Side-chain replacements in a minibinder against a Schlafen AlbA-2 protein

The target is a Schlafen AlbA-2 domain-containing protein from Jeotgalibacillus, or possibly one domain of it: MIIIKSIHQIMQLIGRLDAHVADDFEGQDLDFKQWSLKTEDNIRKMVEYAICMANGGGGSVVFGIADGVKGHSKTILGVPDHLDIAYFHQRVFEETRPQLSAEFDLVELDYGTGRVLIMTVDGRGGPYTFADGKSVIRKGKECLTIEKKI

The starting design is an 87-residue helical minibinder: MDFEAILRKKDRFSAREAISIFYMLVEELIDYYSERYGVLYKKFEKPLEKKLNEMRRYFLSKGGFASPEELREWKRKLEALMERLVR

Computed backbone of the complex, before any changes:
Amino acid sequence: MIIIKSIHQIMQLIGRLDAHVADDFEGQDLDFKQWSLKTEDNIRKMVEYAICMANGGGGSVVFGIADGVKGHSKTILGVPDHLDIAYFHQRVFEETRPQLSAEFDLVELDYGTGRVLIMTVDGRGGPYTFADGKSVIRKGKECLTIEKKI
Amino acid sequence: MDFEAILRKKDRFSAREAISIFYMLVEELIDYYSERYGVLYKKFEKPLEKKLNEMRRYFLSKGGFASPEELREWKRKLEALMERLVR
Repeated sequence: MIIIKSIHQIMQLIGRLDAHVADDFEGQDLDFKQWSLKTEDNIRKMVEYAICMANGGGGSVVFGIADGVKGHSKTILGVPDHLDIAYFHQRVFEETRPQLSAEFDLVELDYGTGRVLIMTVDGRGGPYTFADGKSVIRKGKECLTIEKKI
Repeated sequence: MDFEAILRKKDRFSAREAISIFYMLVEELIDYYSERYGVLYKKFEKPLEKKLNEMRRYFLSKGGFASPEELREWKRKLEALMERLVR
């Protein structure tokens, strides 16, 4: 069983992004994503990473963070205020097999007006797939395709 | 969305409100220019992300509220960028 970082622990790491790149903190249970300009691209990543993290023992994805740069103003890009979180939950639930209920937390940051969206899944249940039967699993910092053997 | 209708409803905008309006506007601009000029979304992605980051830094650093005219200026900057990218 993988120990999943709490929201509090994740927020402490975000506070260190003035001196660290987000990629340094990525691992089995944590990934950072910049918010994509197209809403459907963000939802596609939510579905992919929910499956990936859950198959890999659980974890969180933080949206609104650039992962290859330093400095709060360059790294913490935030998410839009107009988010339909219930819709994201519904889309992840409907597009996963078996249906996966992800937790979403919209978190305010003390040093700016930015917010981040944290999606968390546990590693119970599964194995999970996309609706078409394809699947992914978290190995270290990567989401790897699960291939069937005949 | 109707950008001018939003601006007519308020005399001032917080940094968060302005930033959120522009995320919505950018998605609409991508859709409009992609469809009208047959240009792939990927061509717009990095230049738009850079411009949005400049805008975000501006609104977060200025203090106080943004005016409707400041929002119009940024919209014009985004539209000018899109026009250059489709040429």

The site consists mostly of target loops. One carries Trp35, Leu37 and Lys38 and leads into a helix at Thr39, another carries Leu77, Pro80 and Asp81, and a third carries Thr113. Ser73 lies in a helix, and Glu108 and Arg115 lie in strands. The binder faces this surface with its second and third helices.

All structures here, and all verdicts on whether binding improves, weakens or holds, come from computation rather than measurement. Each mutant is compared with the working design, meaning the best sequence so far, and every replacement is in the binder.

Leu48Gln is predicted to be very harmful. Leu48, in the third helix, rests against target Leu37, whereas the glutamine mutant cannot be placed reliably on the target. A polar amide probably makes a poor partner for this hydrocarbon side chain. The starting sequence remains the working design.

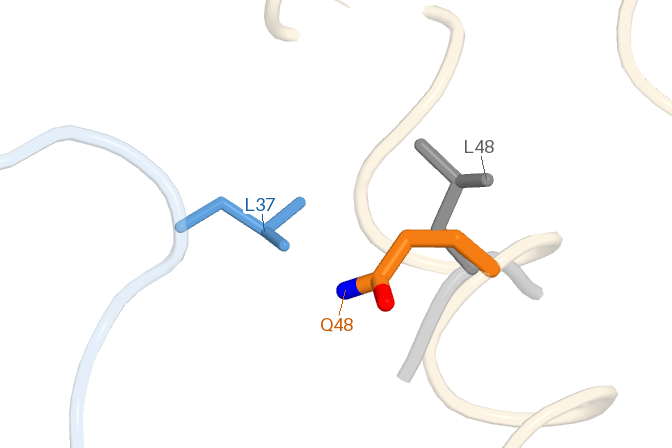
Leu48Gln beside target Leu37, with the old side chain in gray, the new one in orange and the target in blue. Each close-up shows one of several predicted models, with close polar atoms joined by dashes; the text counts only contacts that most of the models share.

Arg16Gln is predicted to be harmless, ranking about level with the working design. From the second helix, the arginine forms salt bridges with target Asp81 and Glu108, but also lies against the positively charged target Arg115. Glutamine makes just a hydrogen bond to Asp81. Relief from repulsion may offset the lost attraction. Arg16 stays.

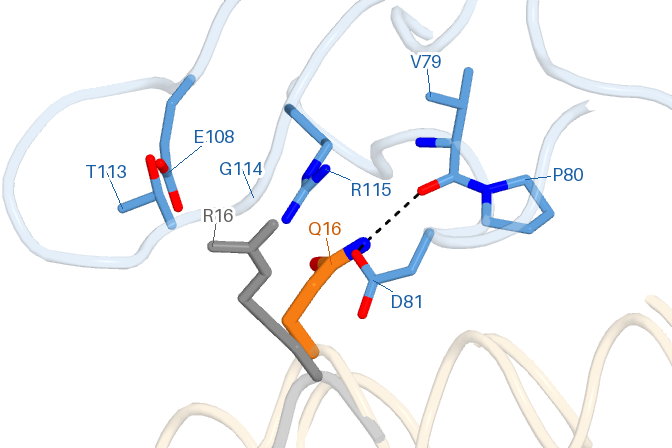
Arg16Gln among target residues including Asp81, Glu108 and Arg115.

For Tyr41Glu, the predicted effect is helpful. The tyrosine, in the third helix, touches target Leu37 and Lys38. Glutamate still lies along Lys38 and adds a salt bridge to it, while binder Tyr23 gains contact with Leu37. Pairing the lysine's charge is the likely benefit, although binder Glu45 now sits near the like charge of target Asp41. This mutant becomes the working design.

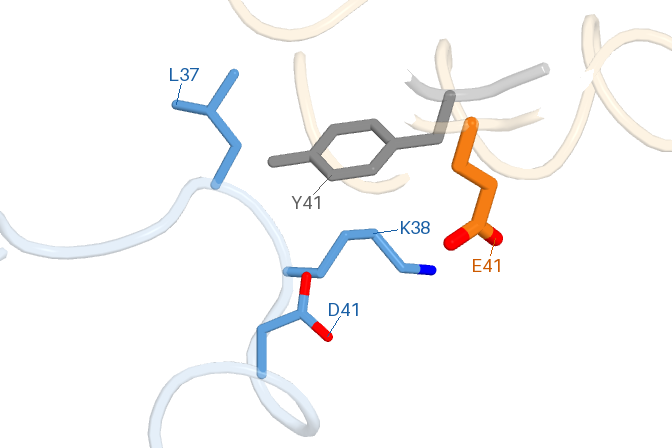
Tyr41Glu with target Leu37, Lys38 and Asp41.

Arg57Gln is predicted to be helpful. This third-helix arginine touches target Ser73 in the starting model but has no stable partner in the working design. Glutamine hydrogen-bonds to the Ser73 backbone, suggesting that a shorter, neutral donor fits better here. Elsewhere, binder Arg16 reaches target Gly114, and binder Glu27 gains a salt bridge with target Lys38. Gln57 is carried forward.

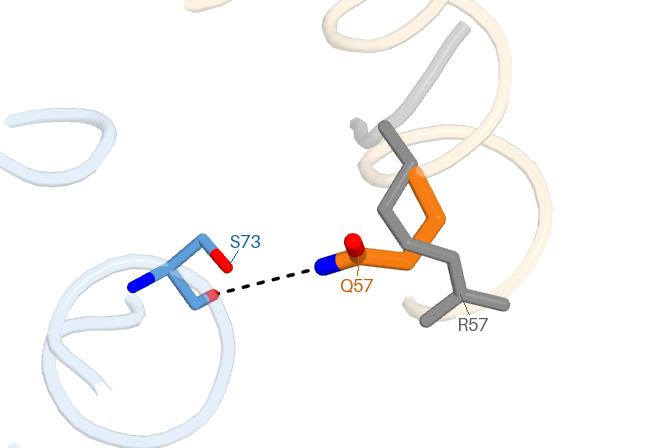
Arg57Gln next to target Ser73.

Glu27Arg is expected to be severely harmful. Glu27, in the second helix, lies against target Lys38 and Thr39, pairs with the lysine's charge, and hydrogen-bonds to both the backbone and side chain of the threonine. With arginine, no dependable model of the complex emerges. It presumably cannot take over as a hydrogen-bond acceptor, and it would bring positive charge close to Lys38.

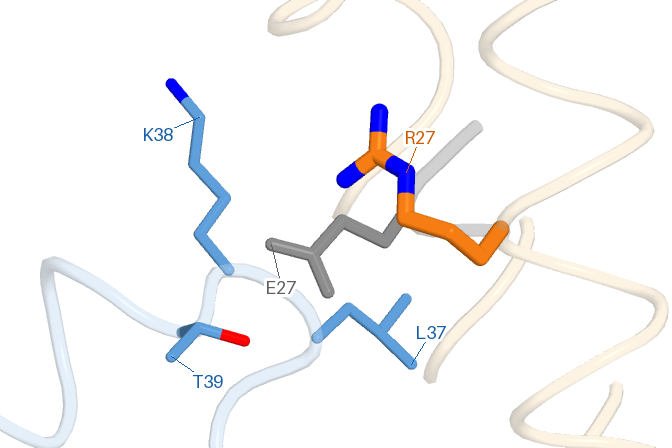
Glu27Arg with target Leu37, Lys38 and Thr39.

The pair Glu45Ile/Leu78Phe is predicted to be helpful. In the third helix, isoleucine removes the negative charge near target Asp41 and only grazes target Leu37 and Lys38. Binder position 78, in the fourth helix, has no lasting target contact with either side chain. Reduced repulsion is a plausible explanation, but phenylalanine could also alter the binder's internal packing, and neither replacement is tested alone. Both enter the working design.

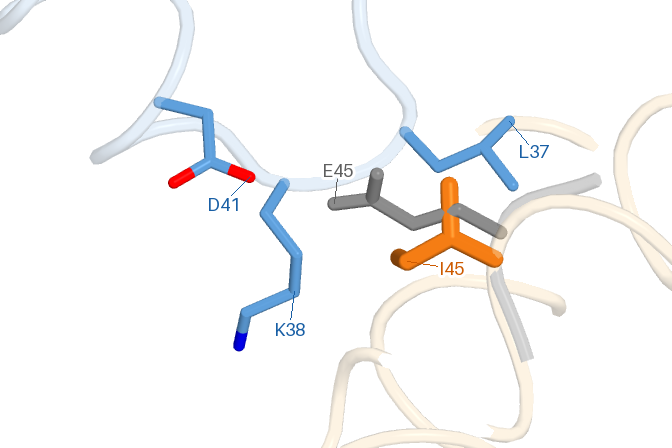
Glu45Ile near target Leu37, Lys38 and Asp41.

Tyr23Ile comes out as very harmful in the prediction. The tyrosine ring, on the second helix, spans target Trp35, Leu37 and Pro80. Isoleucine keeps Trp35 and Pro80 but loses Leu37, probably because it is shorter and lacks a broad face. Other contacts shift too: binder Leu60 leaves target Thr113, binder Leu52 meets Leu37, and binder Arg56 hydrogen-bonds to the backbone of target Ile76. Tyrosine is retained.

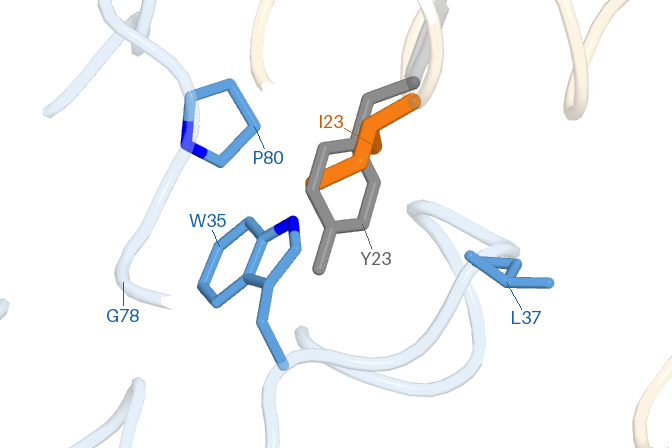
Tyr23Ile with target Trp35, Leu37, Gly78 and Pro80.

Together, Ser14Thr/Arg16Ser are predicted to be strongly harmful. Binder position 14 lies in a loop and holds no consistent target contact before or after. Serine at 16 gives up the salt bridges to target Asp81 and Glu108 and merely brushes target Gly112 and Gly114. Binder Leu60 loses target Thr113, and new contacts from binder Tyr23, Ile45 and Arg56 do not compensate. Since glutamine was tolerated at 16, reaching Asp81 may matter more than charge, though the loop replacement could share the blame.

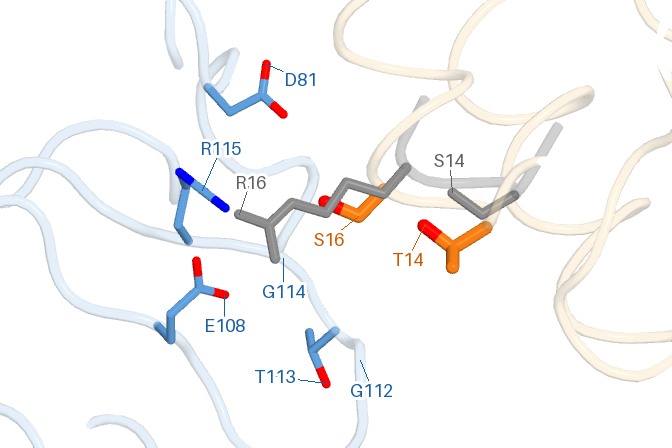
Ser14Thr/Arg16Ser with target residues including Asp81, Glu108, Gly112 and Gly114.

Glu27Arg/Ile45Tyr is predicted to be very harmful. The working design has Glu27 bonded to target Thr39 and Ile45 at the fringe of the interface, while the mutant has no trustworthy docked arrangement. Arginine at 27 already had this effect alone, so the result says little about tyrosine at 45.

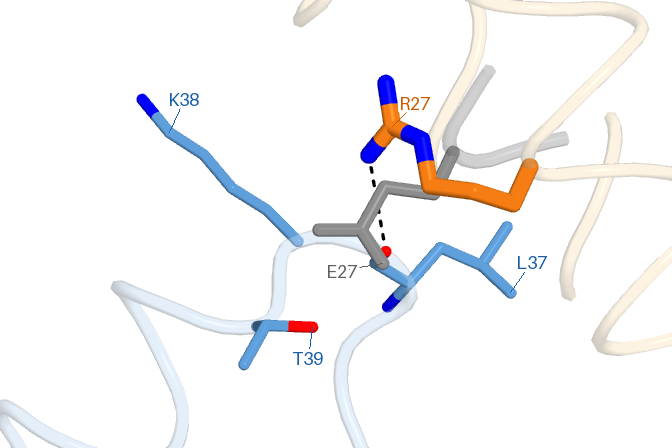
The Glu27Arg replacement of this pair, beside target Leu37, Lys38 and Thr39.

With Glu27Gln, the computed effect is severely harmful. Glutamine is nearly the size and shape of glutamate, yet the binder's placement becomes uncertain. This suggests that the hydrogen bonds to target Thr39, next to the positive Lys38, depend on a charged carboxylate.

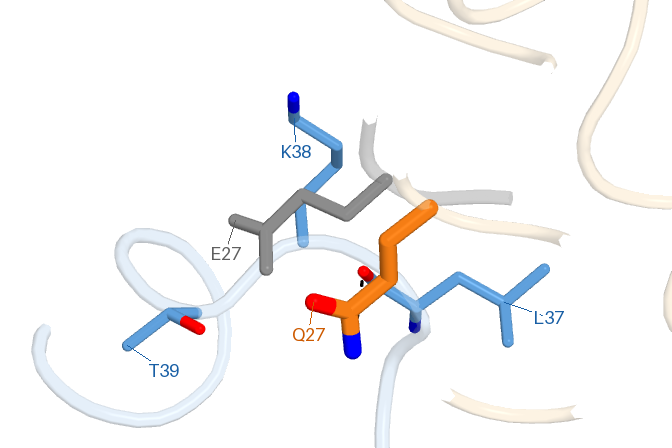
Glu27Gln facing target Leu37, Lys38 and Thr39.

Val26Tyr is predicted to be highly harmful. Valine, in the second helix, is among the side chains surrounding target Leu37. The tyrosine mutant yields no convincing complex, most likely because the ring needs more room than this spot offers.

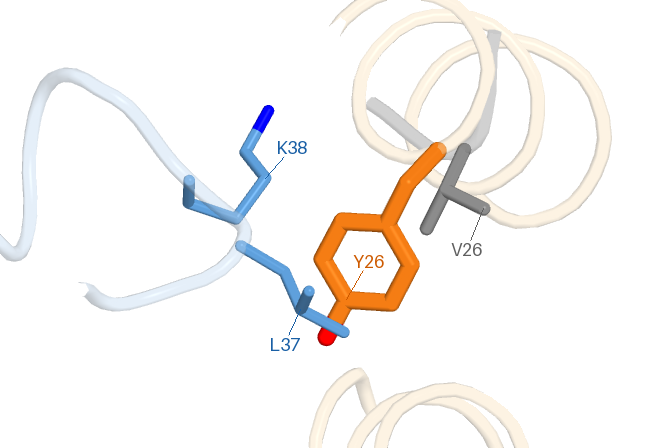
Val26Tyr, laid onto the working design's pose, with target Leu37 and Lys38.

Tyr23Phe is predicted to be harmful, though less so than isoleucine at that position. Phenylalanine preserves the contacts with target Trp35, Leu37 and Pro80 and adds Leu77. The hydroxyl therefore seems to contribute something, but the contacts do not show what. The working design keeps Tyr23.

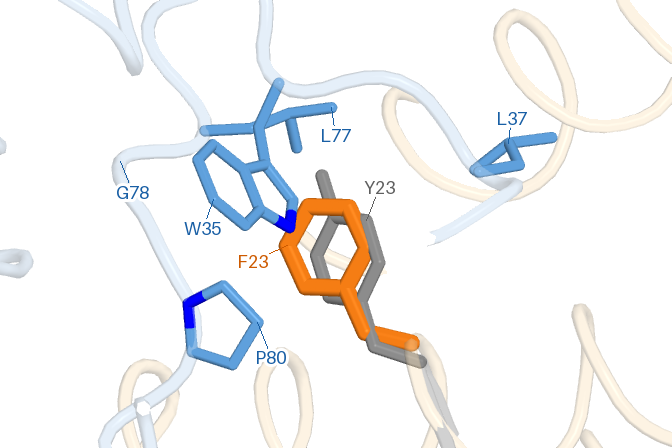
Tyr23Phe among target Trp35, Leu37, Leu77, Gly78 and Pro80.

The combination Val26Ala/Gln57Met is expected to be harmless, with little change either way. Alanine still touches target Leu37, and methionine exchanges the backbone hydrogen bond to target Ser73 for packing against that residue. Position 26 appears to accept shrinking more readily than enlargement, although opposing effects of the two replacements could cancel. Neither is adopted.

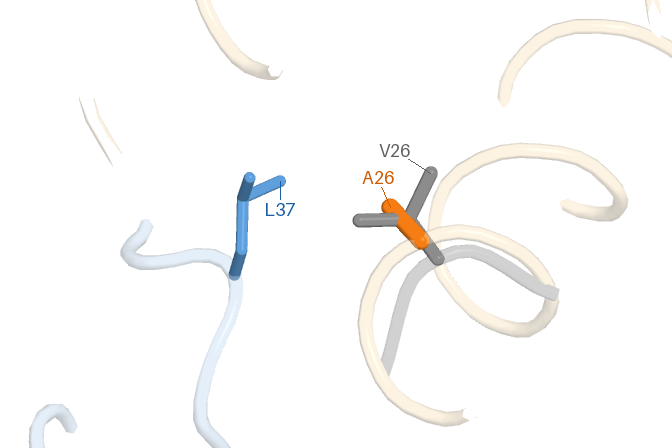
Val26Ala beside target Leu37.

Glu27Asn is predicted to be very harmful. Asparagine is both neutral and shorter than the glutamate that bonds to target Thr39, and the mutant has no well-defined position on the target. Because glutamine fares similarly, the missing carboxylate is a likelier cause than length alone.

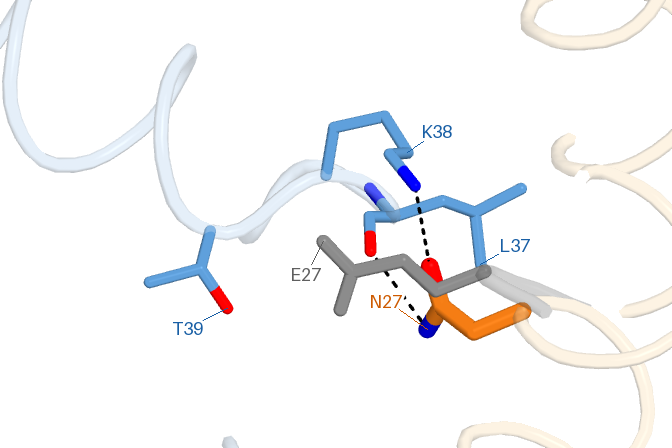
Glu27Asn with target Leu37, Lys38 and Thr39.

Ile30Trp/Glu41Val has a strongly harmful predicted effect. Ile30, in the second helix, lies against target Leu37 and Lys38, and Glu41 forms a salt bridge with that lysine. The mutant cannot be docked with confidence. Tryptophan may crowd the loop and valine cannot pair with a charge, but their contributions cannot be separated.

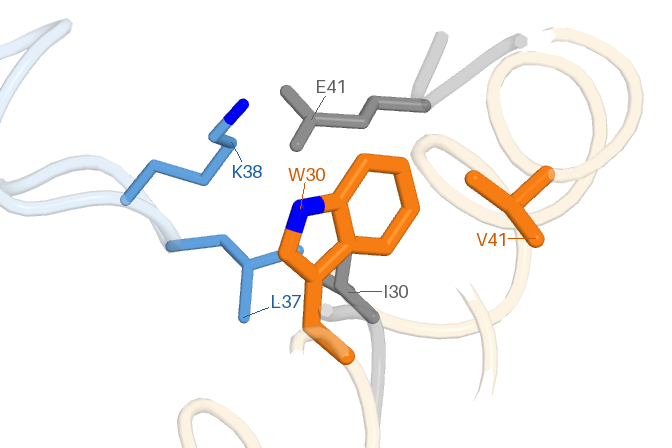
Ile30Trp/Glu41Val around target Leu37 and Lys38.

Glu41Tyr/Glu49Ile is predicted to be harmful. Tyrosine at 41 still touches target Lys38 but trades the salt bridge for packing and a hydrogen bond with target Asp41. At 49, also in the third helix, isoleucine keeps target Leu37 and adds Gln34 and Leu77. Binder Tyr23 gains contacts with target Gln34, Gly78 and Val79, while binder Ile30 loses Lys38 and binder Leu60 loses target Thr113. New contacts do not guarantee improvement. The lost salt bridge is a reasonable suspect given Tyr41Glu, but Ile49 is never tested alone.

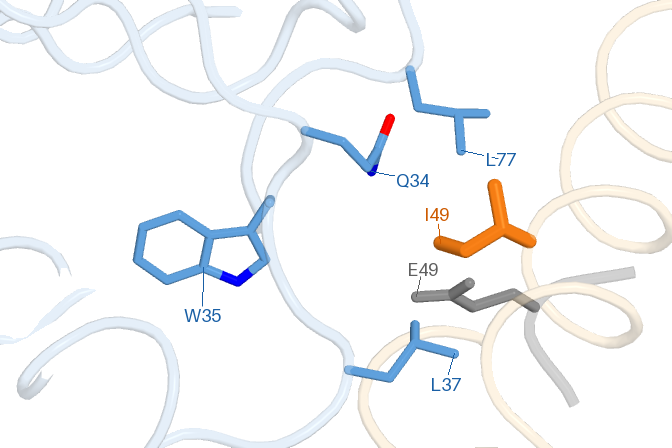
Glu49Ile with target Gln34, Trp35, Leu37 and Leu77.

Tyr23Gln is predicted to be very harmful. Without the ring that covers target Trp35, Leu37 and Pro80, the model finds no reliable binding arrangement. A flexible polar side chain apparently cannot stand in for that aromatic surface.

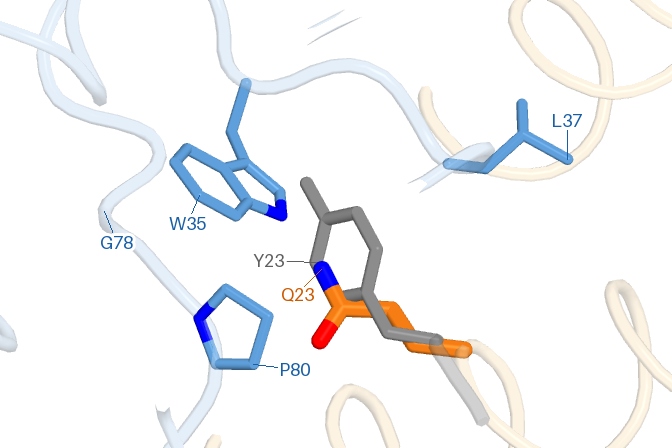
Tyr23Gln near target Trp35, Leu37, Gly78 and Pro80.

The best design overall carries Tyr41Glu/Glu45Ile/Arg57Gln/Leu78Phe. It ranks far above the start, and its interface is predicted with confidence. Its sequence is: MDFEAILRKKDRFSAREAISIFYMLVEELIDYYSERYGVLEKKFIKPLEKKLNEMRQYFLSKGGFASPEELREWKRKFEALMERLVR

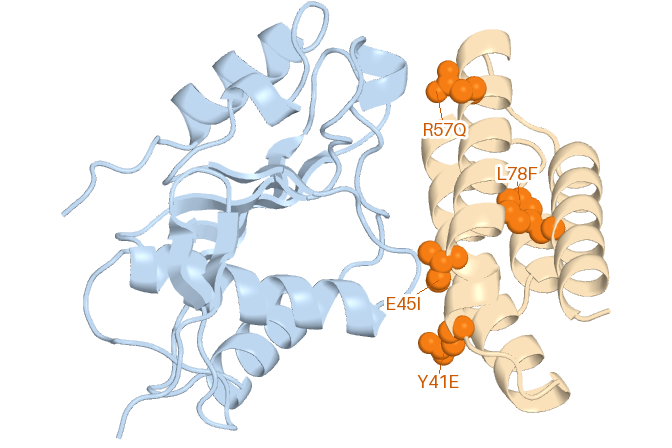
The whole final complex, with the target in pale blue, the binder in pale orange and side chains that differ from the start as orange spheres.

The predictions favor a binder that encloses target Leu37, here with Tyr23, Val26, Ile30, Leu48 and Glu49. Position 23 does best with tyrosine, which also covers target Trp35 and Pro80. Position 26 suits a small nonpolar residue, and 48 prefers leucine to a polar amide. Beside this patch, the models favor acidic side chains: Glu27 for hydrogen bonds to target Thr39, and Asp31 and Glu41 for salt bridges with target Lys38.

Elsewhere there is more latitude. Binder position 16 accepts arginine or glutamine, both of which reach target Asp81, and 57 favors glutamine over arginine, with methionine apparently tolerated. A neutral residue at 45, near target Asp41, is favored at least in company with binder Phe78. The predictions argue against giving up the carboxylate at 27 or the ring at 23, and against bulk at 26. With less certainty, because the evidence comes from paired replacements, they also discourage a very short side chain at 16 and a very large one at 30.